The target is N-acetyl-beta-hexosaminidase from Streptomyces spectabilis, possibly just one domain of it.

Target sequence, whose residues carry no prefix: MDVHALRSALRASGVPDGYHWIEGVHEPVPTPPDFVYLRGDGQGAWEVGTYERGAWQPLARGLDEAEACRRMLRLLT

Starting antibody Fv, numbered sequentially along its heavy (H:) and light (L:) chains: VH: EVQLVESGGGLVQPGGSLRLSCAASGFTANAYPTHWVRQAPGKGLEWVAAIKVYTGTTYYADSVKGRFTISADTSKNTAYLQMNSLRAEDTAVYYCSRPVPGDDSVVWGQGTLVTVSS VL: DIQMTQSPSSLSASVGDRVTITCRASQDVRDYLAWYQQKPGKAPKLLIYSATSLQSGVPSRFSGSRSGTDFTLTISSLQPEDFATYYCQQFKSYPDTFGQGTKVEIK

This is the structural model for those sequences.
């Protein structure tokens, strides 16, 4: 699963656009107050975490894309 | 269409307990925070509690902390507010609210009345 | 806790009037502010989210604005269905406090 397939799966599952954030694919504006995010870590790996009222809080780092997508999907479905 | 239905309100004596339910229909995802908001007769809105199901994290207003417990059962698409040690000042209409799937809106239930009286 | 000071507590207005309601946050809430309308015996209805964004299905006569910690709801031309109580709510920091409400009445 890649980030584009993840976006499609989250929408199909009814996850509101304001409750997920996927770097380069779906970055809602204005920034919602609370969401689960998937972003690159700057070293070719991925990070899944929560954003709460201005704070980015990693739950898992160093993931490949497929594992990061599976984790985010599991959290939100 | 997404709908929320509160239930479990009623008349109870001070010191008593009630459990409110917030049943969601039209979607079953567990991604949504659920909030409880109450309104005493003739008064304004007061935020009471929230649960973020995807992390299990709970939050409470100081006025209810230690007495109320918010929880969720995702298999039933239902959130709960367990209210213990009830006081007269807890008398209110209790609403639940959740975000609308695929939208930036918020859905509210119709409210359930809790009356705490001797 | 963040206090939301809403004013006025009530106002009287005529159909067609421009109505302005303000909320002041006791500390910075960024744009994490919503405006709700509530009619007697009904649940609140979301009008404005993120301080300035008009909710889908809400008439364009409603608008929200922000200047620092001061937030304003404006109804550009009051209609008969707009007589209600209005609340602001911050969701920057738990607890997600509401303003005291503003009752808009027929003059």
């Amino acid at each position: 699963m890649d980030v584009h397939a993840l976006r499609s799966a989250l929408r199909a599952s009814g996850v509101p656009d304001g409750y997920h954030w996927i770097e380069g694919v779906h970055e809602p504006v204005p920034t919602p107050p609370d969401f689960v995010y998937l972003r690159g870590d700057g070293q070719g790996a991925w990070e899944v975490g929560t954003y709460e009222r201005g704070a980015w809080q990693p739950l898992a780092r160093g993931l490949d894309e497929a594992e990061a997508c599976r984790r985010m999907l599991r959290l939100l479905t | 269409e997404v709908q929320l239905v509160e239930s479990g309100g009623g008349l109870v004596q001070p010191g008593g307990s009630l459990r409110l339910s917030c049943a969601a229909s039209g979607f079953t995802a567990n991604a949504y925070p659920t909030h409880w908001v109450r309104q005493a007769p003739g008064k304004g809105l007061e935020w009471v509690a929230a649960i973020k199901v995807y992390t299990g994290t709970t939050y409470y207003a100081d006025s209810v902390k230690g007495r109320f417990t918010i929880s969720a059962d995702t298999s039933k698409n239902t959130a709960y507010l367990q209210m213990n040690s009830l006081r007269a000042e807890d008398t209110a209409v209790y609403y639940c609210s959740r975000p609308v799937p695929g939208d930036d809106s918020v859905v509210w239930g119709q409210g359930t009345l809790v009356t705490v009286s001797s | 806790d963040i206090q939301m000071t809403q004013s006025p507590s009530s106002l009287s207005a005529s159909v067609g009037d421009r109505v302005t309601i303000t909320c002041r946050a006791s500390q910075d809430v960024r744009d994490y502010l919503a405006w709700y309308q509530q009619k007697p015996g009904k649940a609140p209805k979301l009008l404005i989210y993120s301080a300035t964004s008009l909710q889908s299905g809400v008439p364009s006569r409603f608008s929200g604005s922000r200047s620092g910690t001061d937030f304003t709801l404006t109804i550009s031309s009051l209609q008969p269905e707009d007589f209600a109580t209005y609340y602001c709510q911050q969701f920057k920091s738990y607890p997600d406090t509401f303003g005291q409400g503003t009752k808009v009445e027929i003059k």

All structures here are predicted, and every binding outcome is computed from them rather than measured.

## Design 1: Around R53

L:Y32 in CDR-L1 rests against P32, P33 and R53 and hydrogen bonds to Y51, while L:D96 forms a salt bridge with R53. What happens with Y to R at position L:32 and D to N at position L:96?

The pair is expected to hurt badly, and the complex cannot be placed reliably. Adding a positive charge near R53 while removing its negative partner probably repels it. The starting design remains the incumbent, the best so far.

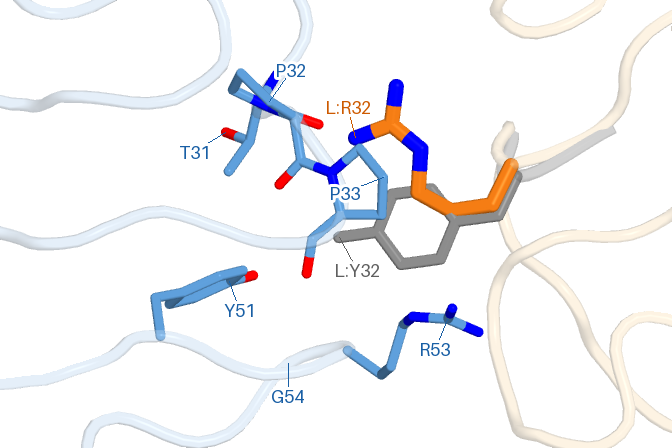
Y to R at position L:32, overlaid on the earlier pose near target P32, P33, Y51 and R53, with the old side chain gray, the new one orange and the target blue. Throughout, dashed lines are the polar contacts of just the one model drawn; some don't hold up in repeat predictions, and the text doesn't count them.

## Design 2: CDR-H3 and CDR-L1

H:P99 lies against Y19, H:D104 grazes D17 and G18, and L:R30 and L:Y32 hydrogen bond to Y51. How does the binder take P to R at position H:99, D to A at H:104, R to K at L:30 and Y to Q at L:32?

These edits are computed to be unfavorable, again without a trustworthy pose. Losing the proline and tyrosine rings may cost packing, though no edit is isolated.

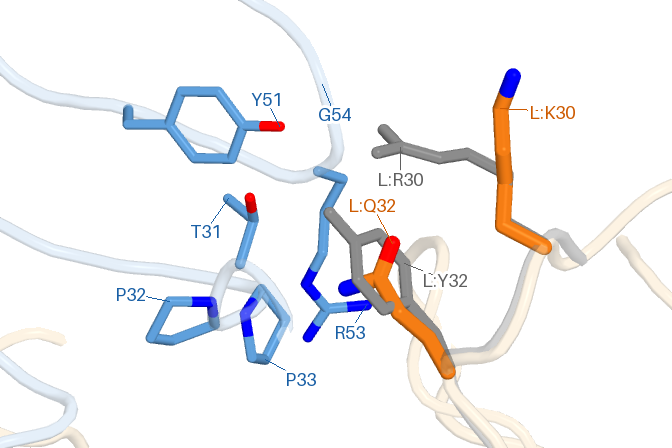
Y to Q at position L:32 and R to K at L:30, overlaid on the earlier pose near target P32, P33, Y51 and R53.

## Design 3: Leucine and glycine

H:A31 in CDR-H1 sits against V15 and L76, and H:P99 against Y19. Do A to L at position H:31 and P to G at H:99 suit these neighbors?

The combination is expected to hurt, and its pose is uncertain. Leucine may be too bulky here, and glycine may loosen CDR-H3.

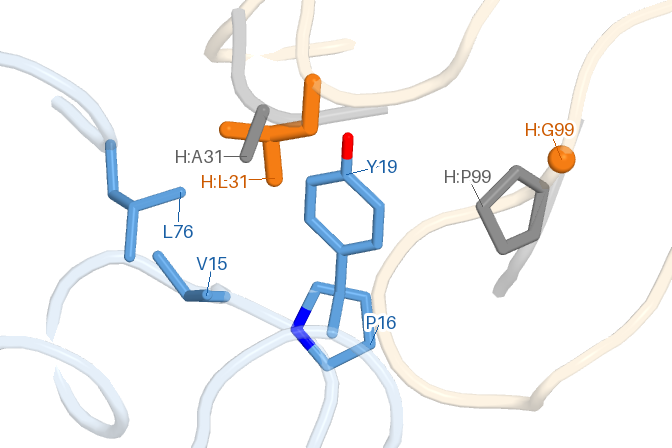
A to L at position H:31 and P to G at H:99, beside target V15, P16, Y19 and L76.

## Design 4: Within CDR-H1

H:A29 only brushes S13 and L76, while H:A31 contacts V15 and L76. What follows from A to I at position H:29 and A to S at H:31?

The result is computed to be strongly favorable and becomes the incumbent. H:S31 keeps the alanine's partners, and H:I29 makes no lasting target contact. H:P99 trades packing on Y19 for a backbone hydrogen bond to it, and H:Y32 leaves G14 and P16. The loop may settle differently, but the contacts hardly explain so large a gain.

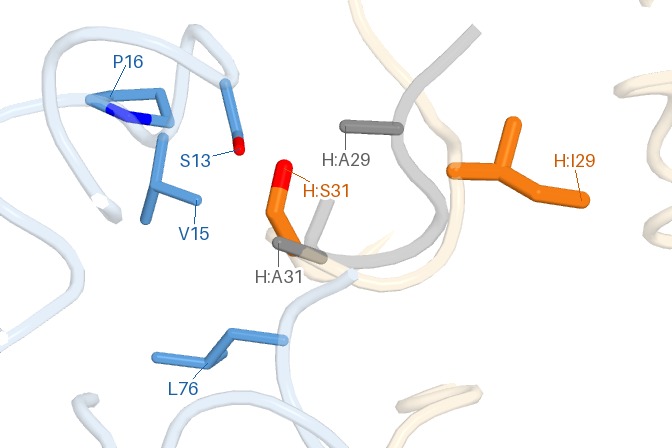
A to S at position H:31 and A to I at H:29, beside target S13, V15, P16 and L76.

## Design 5: The CDR-H2 tyrosines

H:Y54 covers V36 and T50, and H:Y59 hydrogen bonds to E52; L:R30 now skims Y51 and G54, and L:S93 skims R53. What about Y to K at position H:54, Y to F at H:59, R to K at L:30 and S to E at L:93?

Together they are expected to hurt considerably. The pose shifts, H:K54 meets L75, and H:F59 and L:K30 hold no steady contact. Phenylalanine lacks the hydroxyl that bonded to E52, a plausible part of the cost.

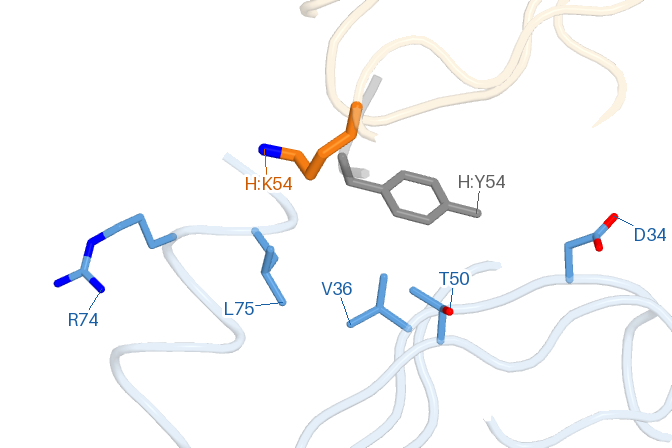
Y to K at position H:54, with target D34, V36, T50, R74 and L75.

## Design 6: Along CDR-H3

H:V100 packs against Y19 and bonds to it through the backbone, and H:P101 meets P33. H:S105 lightly touches P16, as L:K92 does R53. Is there room for V to L at position H:100, P to L at H:101, S to A at H:105 and K to E at L:92?

This set is computed to be highly unfavorable. H:A105 gains packing on P16, but H:L101 scarcely reaches P33 and the backbone bonds from H:99 and H:100 to Y19 vanish. The loop has probably lost a shape that fits Y19.

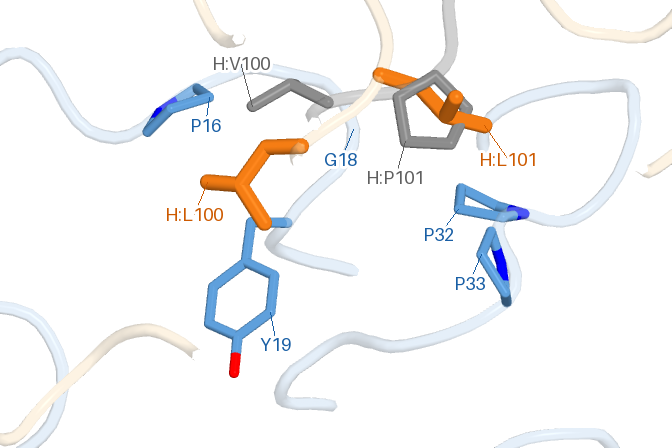
P to L at position H:101 and V to L at H:100, near target P16, G18, Y19 and P33.

## Design 7: Two conservative swaps

H:Y32 leans on Y19. H:K52 in CDR-H2 forms salt bridges with D34 and E52 but lies near the like charge of R53. Do Y to F at position H:32 and K to R at H:52 matter?

They are expected to hurt. H:F32 adds contact with P16, while H:R52 keeps the D34 bridge and loses the one to E52. That loss may contribute, though the edits cannot be separated.

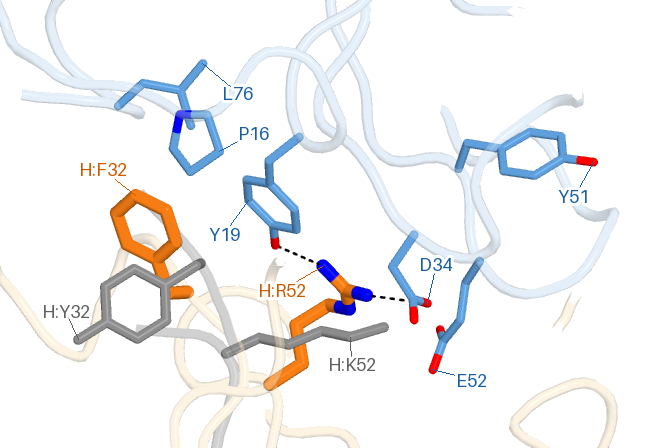
K to R at position H:52 and Y to F at H:32, with target P16, Y19, D34 and E52.

## Design 8: Moving aromatics

L:Y32 contacts P33 and R53 and bonds to Y51. H:H35 has no steady partner, H:S105 grazes P16, and L:K92 grazes R53. What comes of H to Y at position H:35, S to L at H:105, Y to D at L:32 and K to Y at L:92?

The edits are computed to be very unfavorable. H:Y35 bonds to R53 and H:L105 packs against P16, but L:D32 loses hold of the target. The new contacts apparently cannot replace the L:Y32 ring.

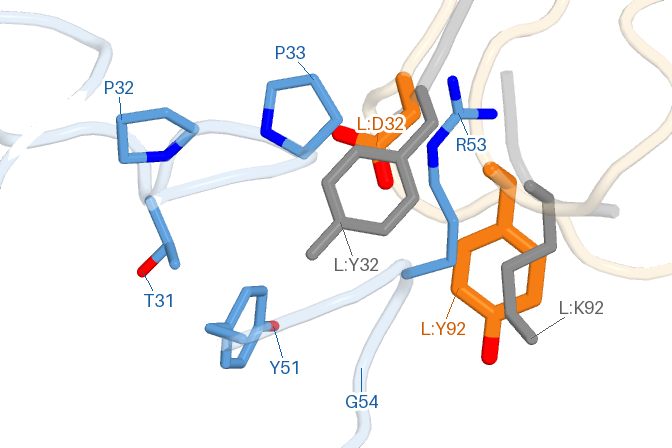
Y to D at position L:32 and K to Y at L:92, near target P32, P33, Y51 and R53.

## Design 9: Larger rings

H:N30 rests on T77, and L:K92 is just within reach of R53. How do N to Y at position H:30 and K to W at L:92 fare?

They are expected to hurt a great deal. L:W92 packs against R53, but H:Y30 merely brushes L75. H:S31 exchanges its V15 and L76 packing for hydrogen bonds, and H:P99 loses its bond to Y19. The added bulk may displace CDR-H1.

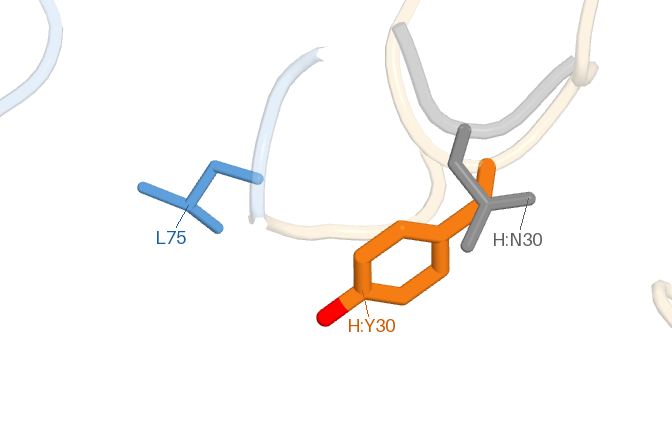
N to Y at position H:30 beside target L75, with the old binder overlaid on the new pose.

## Design 10: Both third loops

The H:P99 backbone bonds to Y19, and L:Y94 both lies against R53 and hydrogen bonds to it. Can P to L at position H:99 and Y to H at L:94 do the same jobs?

The pair is computed to be sharply unfavorable. H:L99 has no stable contact, and L:H94 hardly meets R53. Proline probably positions the backbone, and histidine may be too short to stand in for tyrosine.

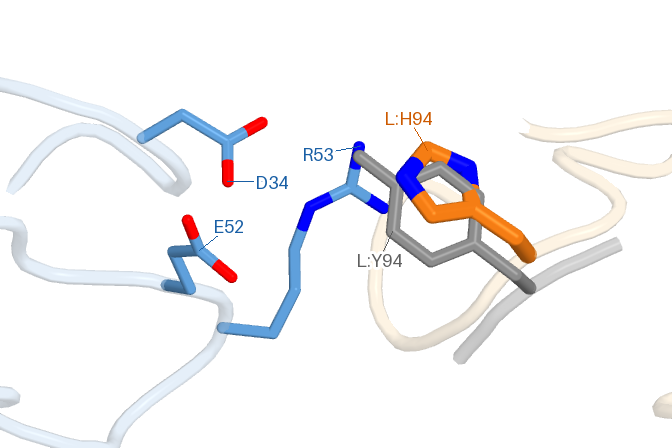
Y to H at position L:94, near target D34, E52 and R53.

## Design 11: One larger, one smaller

H:Y32 contacts Y19, and L:S50 in CDR-L2 contacts P30. What is the effect of Y to W at position H:32 with S to G at L:50?

It is expected to hurt. H:W32 reaches both P16 and Y19, while L:G50, lacking a side chain, nearly loses P30. Extra aromatic surface may not make up for that loss, or may itself fit poorly.

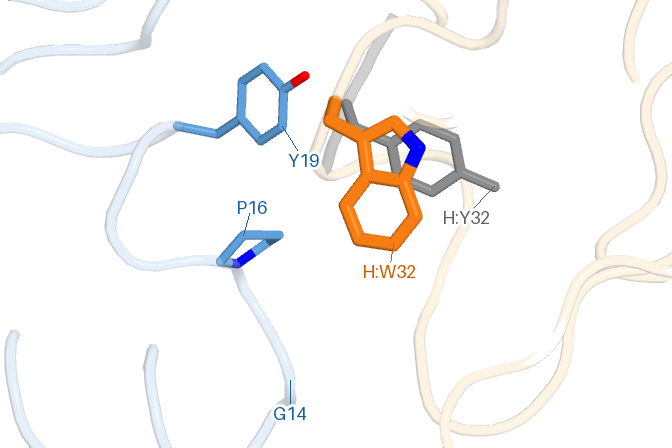
Y to W at position H:32, with target G14, P16 and Y19.

## Design 12: Across CDR-H2

H:K52 pairs with D34 and E52, and H:Y54 covers V36 and T50. H:T55 skims T50, and L:D31 skims P30. Where do K to R at position H:52, Y to I at H:54, T to S at H:55 and D to N at L:31 lead?

This combination is computed to be favorable and takes over as the incumbent. H:R52 hydrogen bonds to Y19 and the backbones of F35 and Y51. H:I54 packs against T50 and L75, H:S55 against T50, and H:T57 gains a bond to E52. Since the same arginine fared differently in design 7, its smaller neighbors may be what lets it settle against the target's strands.

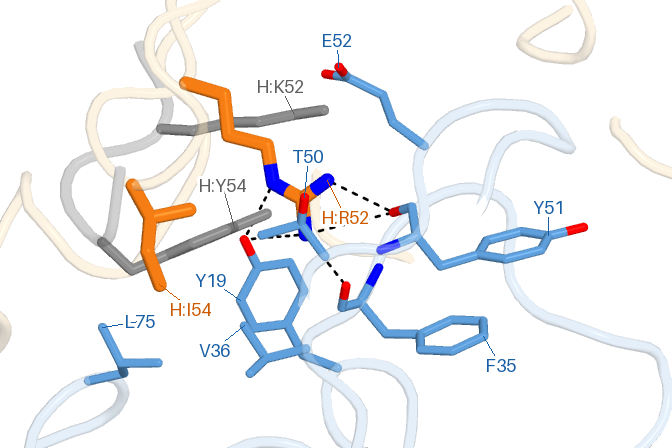
K to R at position H:52 and Y to I at H:54, with target Y19, F35, T50, Y51 and L75.

## Design 13: Trading hydroxyls

H:S31 now touches L76 and hydrogen bonds to Y19 and the L75 backbone. L:F91 lies on P33, its backbone bonded to R53. What do S to A at position H:31 and F to Y at L:91 bring?

They are expected to help, giving a new incumbent. H:A31 keeps only the L76 contact, L:Y91 does what phenylalanine did, and H:T57 packs against E52. These contacts leave the gain largely unexplained, but the serine's bonds seem dispensable.

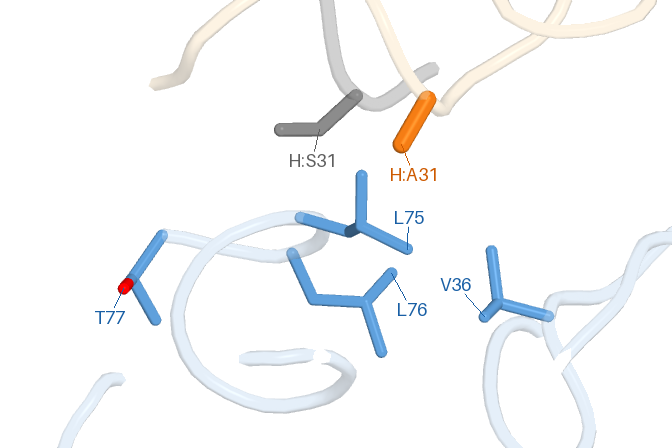
S to A at position H:31, beside target V36, L75, L76 and T77.

## Design 14: Relocating a proline

H:P99 still bonds to Y19, and L:Y94 still holds R53. How does the interface respond to P to V at position H:99 and Y to P at L:94?

The change is expected to hurt severely. The pose moves, H:V99 has no steady partner, and L:P94 only grazes R53. As in design 10, the likely cost is disturbing the grips on Y19 and R53 together.

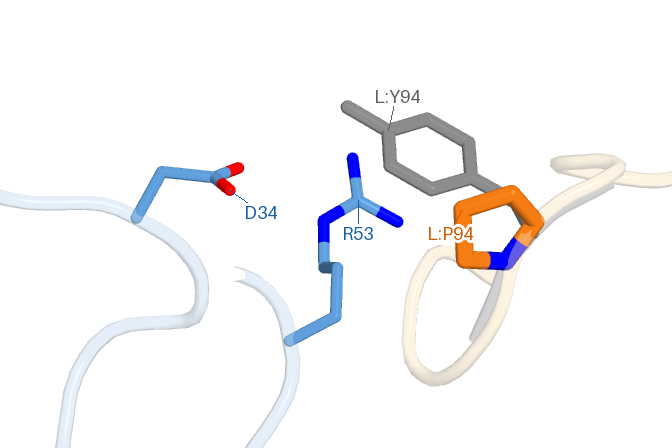
Y to P at position L:94, near target D34 and R53.

## Design 15: A charge reversal

H:P33 sits against Y19 and D34. H:R52 contacts D34, F35 and T50, bonds to the F35 and Y51 backbones and forms a salt bridge with E52. What if the edits are P to Y at position H:33 and R to E at H:52?

The outcome is computed to be deeply unfavorable. In a shifted pose, H:Y33 bonds to E52 but leaves Y19, and H:E52 retains only T50. Glutamate is probably repelled by the target's D34 and E52, and cannot donate arginine's hydrogen bonds.

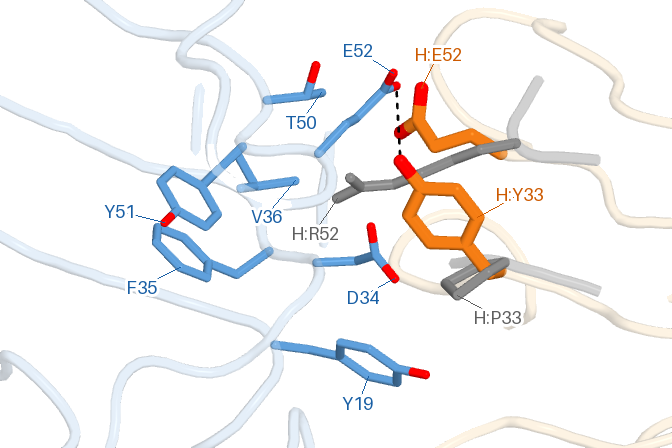
R to E at position H:52 and P to Y at H:33, with target Y19, D34, F35, T50 and E52.

## Design 16: Glycine and arginine

H:A31 touches L76, and H:Y59 hydrogen bonds to E52. How do A to G at position H:31 and Y to R at H:59 compare?

The pair is computed to be about neutral, so the incumbent stays. H:G31 makes a backbone bond with L75, and H:R59 a salt bridge with E52. These gains may be offset as H:R52 loses packing on D34 and F35, and H:S55 on T50.

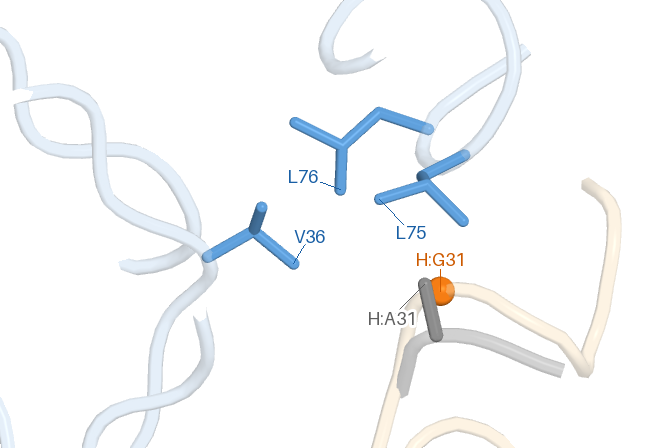
A to G at position H:31, beside target V36, L75 and L76.

## Design 17: Beside Y19

H:Y32 now packs against Y19 and L76 and bonds to the L76 backbone, while H:R98 also lies along Y19. What results from Y to D at position H:32 and R to K at H:98?

A heavily unfavorable change is computed. H:D32 keeps Y19 but loses L76, and H:K98 barely reaches Y19. Aspartate is probably too short and polar for this surface, and lysine lacks arginine's flat face.

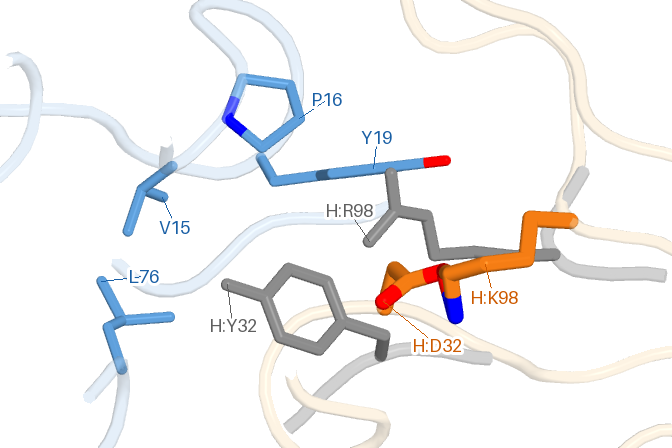
Y to D at position H:32 and R to K at H:98, with target V15, P16, Y19 and L76.

## Design 18: Lysine and leucine

H:N30 brushes L75, and H:Y32 spans Y19 and L76. Do N to K at position H:30 and Y to L at H:32 fit?

They are expected to hurt substantially. H:K30 stays peripheral, H:L32 touches only Y19, and H:R98 and H:P101 lose their packing on Y19. A hydrophobic side chain alone seems not to replace tyrosine's reach and hydroxyl.

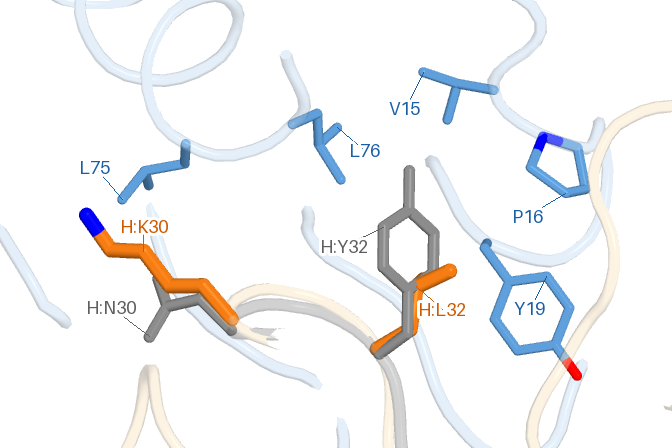
Y to L at position H:32 and N to K at H:30, near target Y19, L75 and L76.

## What this target wants

The best overall is design 13, with a confidently modeled interface and predicted binding far better than the start: VH: EVQLVESGGGLVQPGGSLRLSCAASGFTINAYPTHWVRQAPGKGLEWVAAIRVISGTTYYADSVKGRFTISADTSKNTAYLQMNSLRAEDTAVYYCSRPVPGDDSVVWGQGTLVTVSS VL: DIQMTQSPSSLSASVGDRVTITCRASQDVRNYLAWYQQKPGKAPKLLIYSATSLQSGVPSRFSGSRSGTDFTLTISSLQPEDFATYYCQQYKSYPDTFGQGTKVEIK

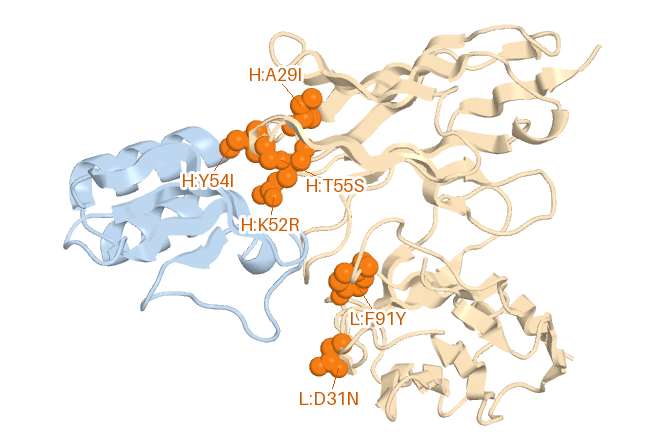
The final complex, with the target pale blue, the binder pale orange and side chains that differ from the start as orange spheres.

Because edits always came in groups, each position's preference is an inference. Around Y19 and L76, the predictions favor a small residue at H:31, tyrosine at H:32, arginine at H:98 and prolines at H:33, H:99 and H:101.

At the target's strands, they favor arginine at H:52 accompanied by isoleucine at H:54, which packs against T50, L59 and L75. The target's E52 is met by hydrogen bond donors at H:55, H:57 and H:59, where arginine also appears tolerated.

The light chain holds R53 through L:Y94, the negative L:D96 and the backbone of L:Y91, whose ring lies against P33. Tyrosine is also favored at L:32, finally contacting T31.

The predictions argue against bulk at H:30 and H:31, a negative charge at H:52, and replacing H:P99 or the tyrosines at H:32, L:32 and L:94, even when other contacts are gained.